Client: My binder covers a patch of helix and neighbouring loop on an HTH lysR-type domain-containing protein from Pseudomonadota.

The target sequence is MDTKWLEDFVSLAETRSFSRSAQLRHITQSAFSRRIQSLEAWAGTDLINRSSYPTTLTPAGEVLHAKALELLQSLQSIKSEMKDEHDPKSDNHPA

The starting binder is SIEQAKIDILKRKFQALVEMAEAGEDPKVVIKKLKKLLLDVGRMQKVIFILLQEDPENKAENEEYEAQLIALSNEIDDLFEYLYAVEAAQEAAQ

Computed backbone of the complex, before any changes:
Amino acid sequence: MDTKWLEDFVSLAETRSFSRSAQLRHITQSAFSRRIQSLEAWAGTDLINRSSYPTTLTPAGEVLHAKALELLQSLQSIKSEMKDEHDPKSDNHPA
Amino acid sequence: SIEQAKIDILKRKFQALVEMAEAGEDPKVVIKKLKKLLLDVGRMQKVIFILLQEDPENKAENEEYEAQLIALSNEIDDLFEYLYAVEAAQEAAQ
């Protein structure tokens, strides 16, 4: 699972348009569609309701959307913590 | 190819719905049929996604099928917007 897929999904949930979200994400609609489908494969379930316009979320998609900003923020915090643990300044501080 | 034949069927179904809309058919009827078509397009997009992962020897062909399905889905979205606008205008006039 790639965090870019989560960012794409959040954009889709908010714009409700594959075309609009692909534009905002600065990628082709083909690439955007593949990333959404990759996220659904990772989740093991559909996140997007395929029979609706404008685009809507499945119940699983609603769960993920509600948590996605927290997940993305937590991943950034974890990355920062791992960088600080590896940083020579961090290593020189403990004692 | 089997994939192209299936996509051509979806395109013909879409054109039939465009003709119904242009003929002034009840937008609720056309919207219902258009939702069914969108589901079929989405199912075909899933099939092509699997082929892109599992059949690399035919990558170029499968990328072309993907592009056609995306273009069709965008046309379907445009028809939805038109039909919803017609429906809203009819409701405002009542």
């Amino acid at each position: 699972m790639d965090t870019k897929w989560l960012e794409d999904f959040v954009s889709l949930a908010e714009t409700r348009s594959f075309s609009r979200s692909a534009q905002l994400r600065h990628i082709t609609q083909s690439a955007f569609s593949r990333r959404i489908q990759s996220l659904e494969a990772w989740a093991g379930t559909d996140l997007i309701n395929r029979s609706s316009y404008p685009t809507t979320l499945t119940p699983a998609g609603e769960v993920l959307h509600a948590k996605a900003l927290e997940l993305l923020q937590s991943l950034q915090s974890i990355k920062s913590e791992m960088k600080d643990e590896h940083d020579p300044k961090s290593d020189n501080h403990p004692a | 190819s089997i994939e192209q034949a299936k996509i051509d069927i979806l395109k013909r179904k879409f054109q039939a719905l465009v003709e119904m809309a242009e003929a002034g058919e009840d937008p609720k009827v056309v919207i219902k049929k258009l939702k069914k078509l969108l589901l079929d397009v989405g199912r075909m997009q899933k099939v092509i996604f699997i082929l892109l992962q599992e059949d690399p020897e035919n990558k170029a062909e499968n990328e072309e099928y993907e592009a056609q399905l995306i273009a069709l889905s965008n046309e379907i979205d445009d028809l939805f917007e038109y039909l919803y606008a017609v429906e809203a205008a009819q409701e405002a006039a009542q």

Consultant: Every structure and binding effect here is computed, not measured, however plausible it seems. We compare each design with the reference, the best binder so far.

Client: Binder L38, in helix 2, packs against target S51, and E63, in helix 3, forms a salt bridge with target R34. Would L38M with E63A raise or lower predicted binding?

Consultant: Lower it sharply, most likely. No reliable pose emerges. Alanine cannot pair with arginine, though methionine may contribute too.

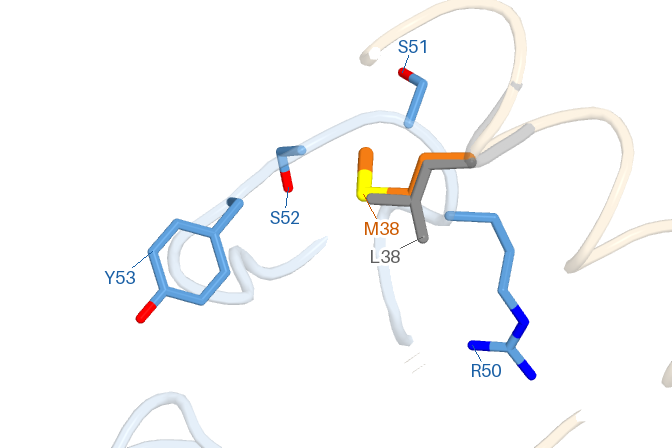
L38M beside target R50 to Y53, with the old side chain gray, the new orange and target residues blue. In every panel, a dashed line is a polar contact in that particular model; the text goes by what most predictions agree on, which may be fewer bonds.

Client: F49, in helix 2, lies against target R34, Q37 and S38. E66, in helix 3, touches target S30 and pairs with R34. F49D with E66H: keep or toss?

Consultant: Toss; predicted binding is far worse, with no dependable placement. Losing both an aromatic surface and a negative charge probably costs too much.

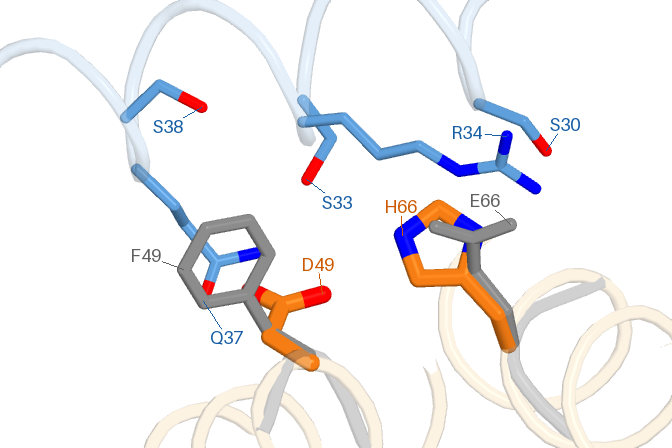
F49D and E66H near target S30, R34, Q37 and S38.

Client: K35, in helix 2, grazes target S51, while N74, in helix 3, hydrogen-bonds to target Q29. Would K35V with N74T be expected to make a poorer binder?

Consultant: Yes, a much poorer one by prediction, and its position is uncertain. Threonine may be too short to replace the amide's bond.

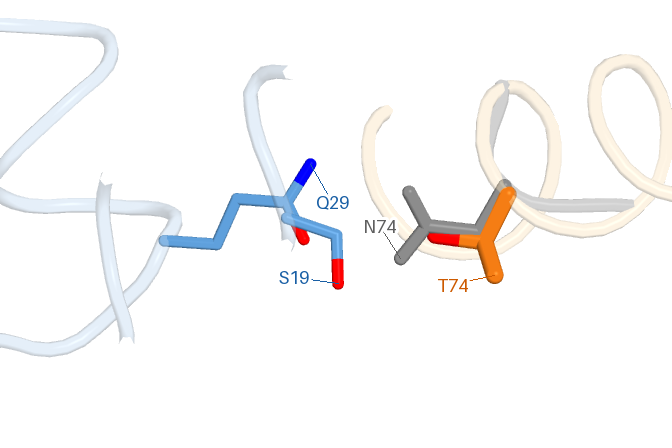
N74T near target S19 and Q29.

Client: E63 pairs with target R34, and E81, in helix 3, packs against and hydrogen-bonds to target Y53. Which way do E63H and E81Q shift computed affinity?

Consultant: Steeply downward, the prediction says, with no convincing complex. Both remove negative charge, which may weaken either contact.

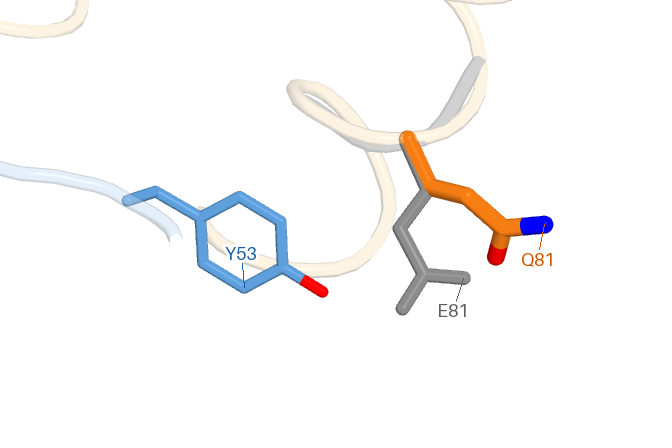
E81Q beside target Y53.

Client: L38 rests on target S51 and N74 bonds to target Q29. What happens with L38V and N74W?

Consultant: Predicted affinity plunges, and the pose is unresolved. Valine reaches less far, and bulky tryptophan may not suit that polar spot.

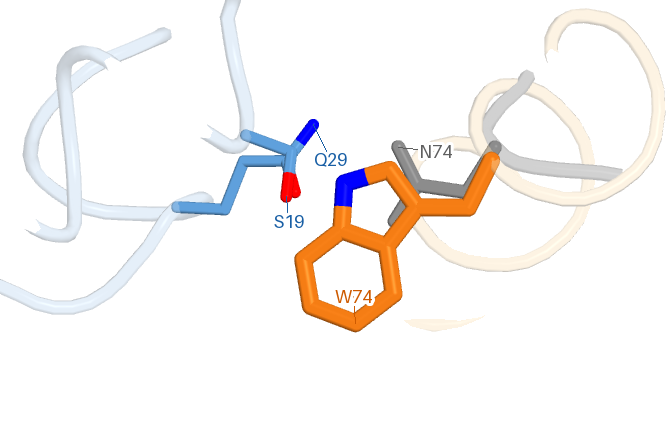
N74W near target S19 and Q29.

Client: L39, in helix 2, skims target R50 and S51. S73, in helix 3, has no steady target contact. Would L39G with S73Q be expected to strengthen or weaken binding?

Consultant: Strengthen it greatly, the prediction says, so this becomes the reference. G39 still skims those residues, and Q73 brushes target F18 and Q29. Binder Y84 gains a hydrogen bond to target Y53's backbone, though binder K46 nears the like-charged target R50. The binder may sit better, but neither mutation can claim sole credit.

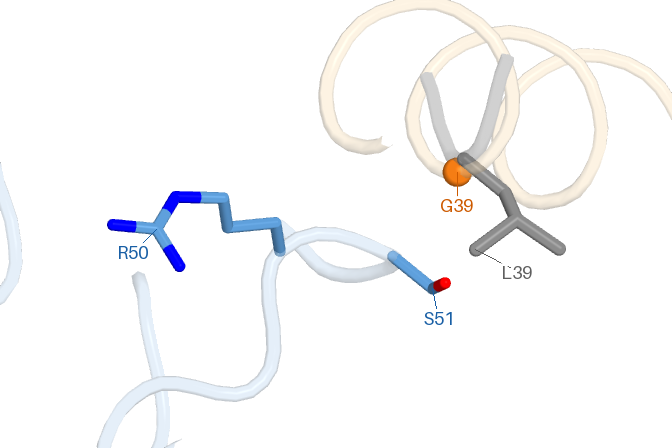
L39G beside target R50 and S51.

Client: D8, in helix 1, has no lasting target contact, while D77, in helix 3, packs against target Y53. D8E with D77N: keep or toss?

Consultant: Toss; computed binding worsens greatly. The binder adopts a different pose, with a backbone hydrogen bond between N77 and target Q29. The contacts don't explain why such modest changes move it.

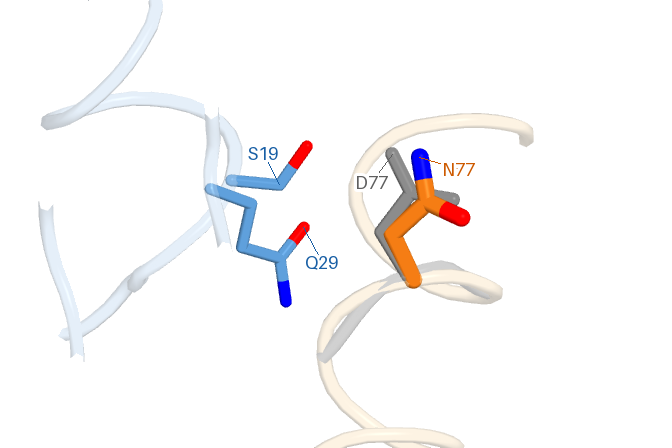
D77N with target S19 and Q29.

Client: L38 now lies along target R50, S51 and S52, and D77 against target Y53. Suppose L38A and D77N are present. Is the binder predicted to be poorer?

Consultant: Yes, far poorer in the prediction, without a trustworthy pose. Both positions face the target's loop, but I can't separate their effects.

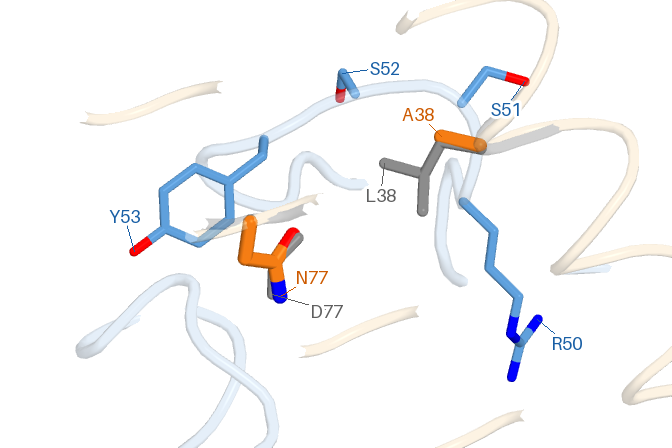
L38A and D77N near target R50 to Y53.

Client: In helix 2, K35 grazes target S51 and L52 grazes target R34. Predict the direction for K35Y with L52I.

Consultant: Downward; predicted affinity drops. I52 still grazes R34. Y35 packs against target S52 and Y53, but binder E81 loses both its contacts with Y53, and binder K46 leaves target R50. The new ring may displace a more useful partner.

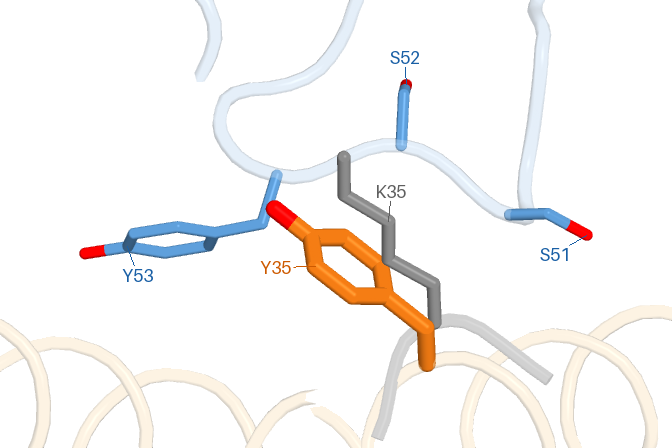
K35Y beside target S51, S52 and Y53.

Client: E63 bridges to target R34, and D77 touches target Y53. What do E63Y and D77E do to modelled affinity?

Consultant: It is expected to fall heavily, and no clear pose appears. Every replacement of E63 so far removes its charge and accompanies a large loss, though always with another mutation.

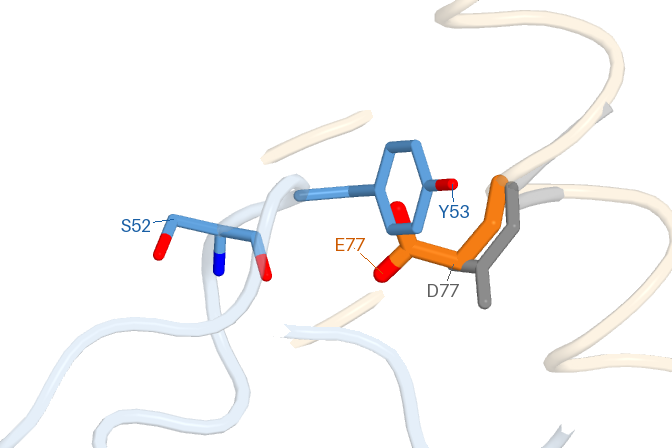
D77E near target S52 and Y53.

Client: L38 covers target R50 to S52, while E66 packs and pairs with target R34. Would L38T with E66Y raise or lower computed binding?

Consultant: Lower it substantially, most likely, leaving the placement doubtful. As with histidine at binder position 66, losing the acid is a plausible cause.

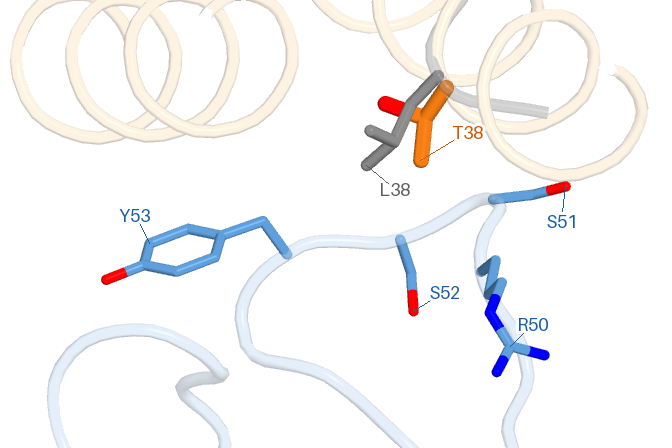
L38T beside target R50 to Y53.

Client: E75, in helix 3, has no steady target contact, and D77 lies against target Y53. E75K with D77N: keep or toss?

Consultant: Keep; predicted binding improves, and this is the new reference. N77 still packs against Y53, and K75 stays off the target. D77N also appears in two designs predicted to be much weaker, so its partner mutation seems to matter, in a way the contacts don't explain.

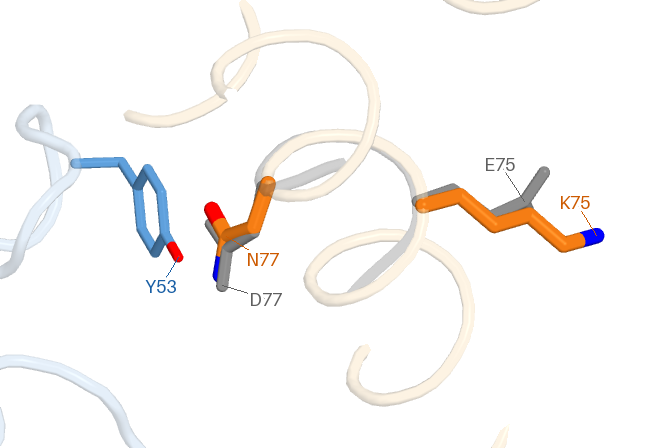
D77N and E75K, with target Y53.

Client: L38 spans target R50 to S52, and F49 now rests on target Q37. Would L38V with F49I be expected to make a poorer binder?

Consultant: Yes, much poorer, as modelled. V38 loses R50, while I49 touches Q37 and R50, and binder K46 leaves R50. Binder E66 gains a hydrogen bond to Q37 but stops packing against target R34, and binder E63 loses its salt bridge. That loosened hold on R34 may explain the drop.

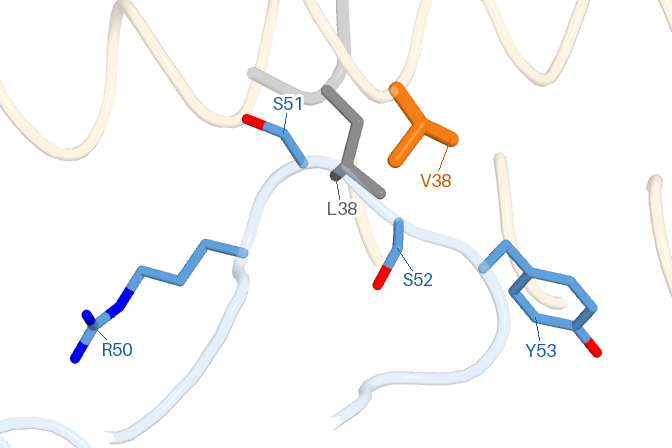
L38V beside target R50 to Y53.

Client: L38 has those same three contacts, and G39 skims target R50 and S51. Which way do L38A and G39L shift predicted affinity?

Consultant: Neither; it is likely about unchanged, so the reference stays. A38 touches only S51, L39 packs there too, and binder K46 moves away from R50. Less repulsion might offset the lost packing.

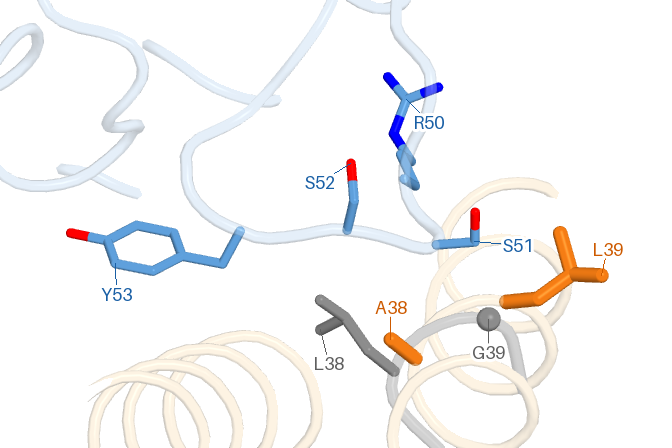
L38A and G39L near target R50 to Y53.

Client: F14, in helix 1, makes no steady target contact. What happens if F14L accompanies L38A, trimming the leucine on target R50 to S52?

Consultant: Predicted affinity holds roughly steady, and the reference stands. L14 stays off the target, A38 keeps only S51, and binder K46 again leaves R50. This reference seems to tolerate alanine even without L39.

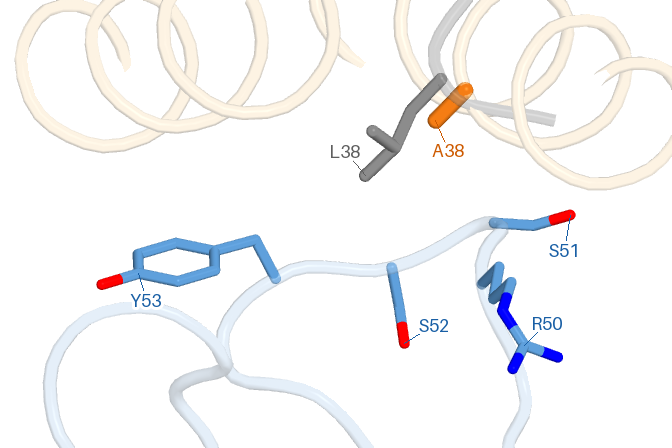
L38A beside target R50 to Y53.

Client: In helix 3, I70 packs against target Q29 and S30, and F80 against target Y53. Would I70S with F80Y raise or lower modelled binding?

Consultant: Lower it considerably, most likely. Yet both positions keep their partners, S70 adds a backbone hydrogen bond with Q29, and binder Q73 bonds to Q29 too. Those bonds may not repay the loss of isoleucine's nonpolar bulk, though the tyrosine could also be responsible.

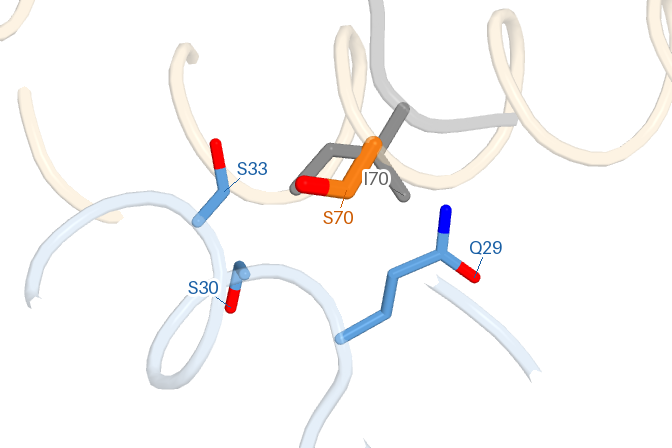
I70S near target Q29, S30 and S33.

Client: K35 brushes target S51, and E81 packs against and bonds to target Y53. K35R with E81S: keep or toss?

Consultant: Toss; expected binding is far worse. R35 only brushes S51, as lysine does, while S81 hardly reaches Y53. Serine is probably too short to hold the tyrosine.

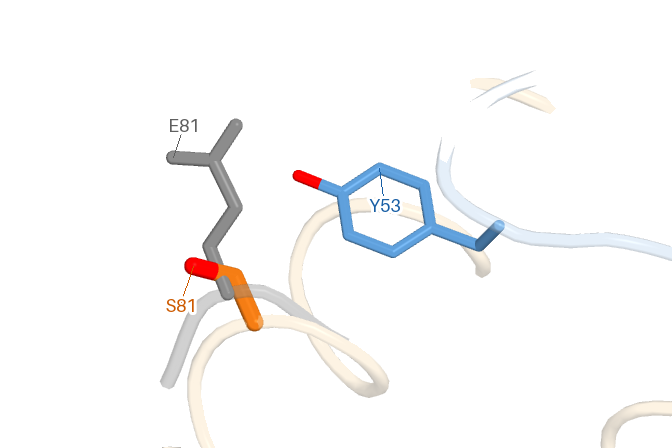
E81S beside target Y53.

Client: Which design is best overall?

Consultant: The one carrying L39G, S73Q, E75K and D77N. It has a confident modelled interface and is predicted to bind far better than the start.

Its sequence is SIEQAKIDILKRKFQALVEMAEAGEDPKVVIKKLKKLLGDVGRMQKVIFILLQEDPENKAENEEYEAQLIALQNKINDLFEYLYAVEAAQEAAQ

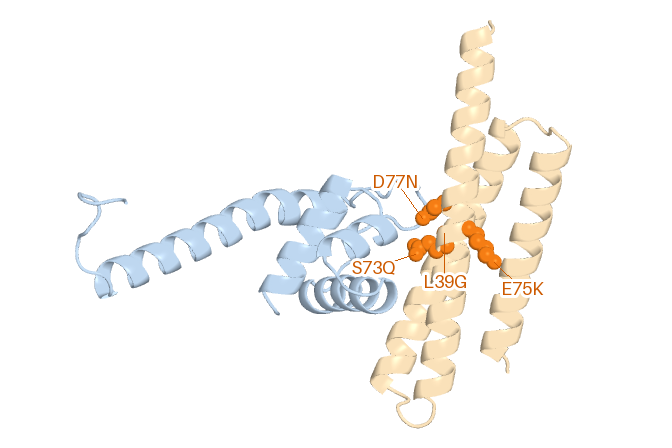
The final complex, target pale blue and binder pale orange, with side chains that differ from the start as orange spheres.

Client: What does this target want from a binder?

Consultant: The predictions favor glutamates at binder positions 63 and 66 for target R34, with nonpolar F49 against target Q37. Target Q29 and S30 suit the bulk of binder I70, with N74's amide bonding to Q29. Target Y53 is best surrounded by binder N77, aromatic F80 and Y84, and a long hydrogen-bonding acid at 81. Binder K46 supplies a positive partner for target D46, and L38 covers the loop, though alanine can serve there.

Since the mutations come in pairs, single-position lessons are inferences. Still, the predictions argue against removing the acids facing R34, shrinking binder positions 49, 70 or 81, replacing the amide at 74, or crowding Y53 with a ring at 35.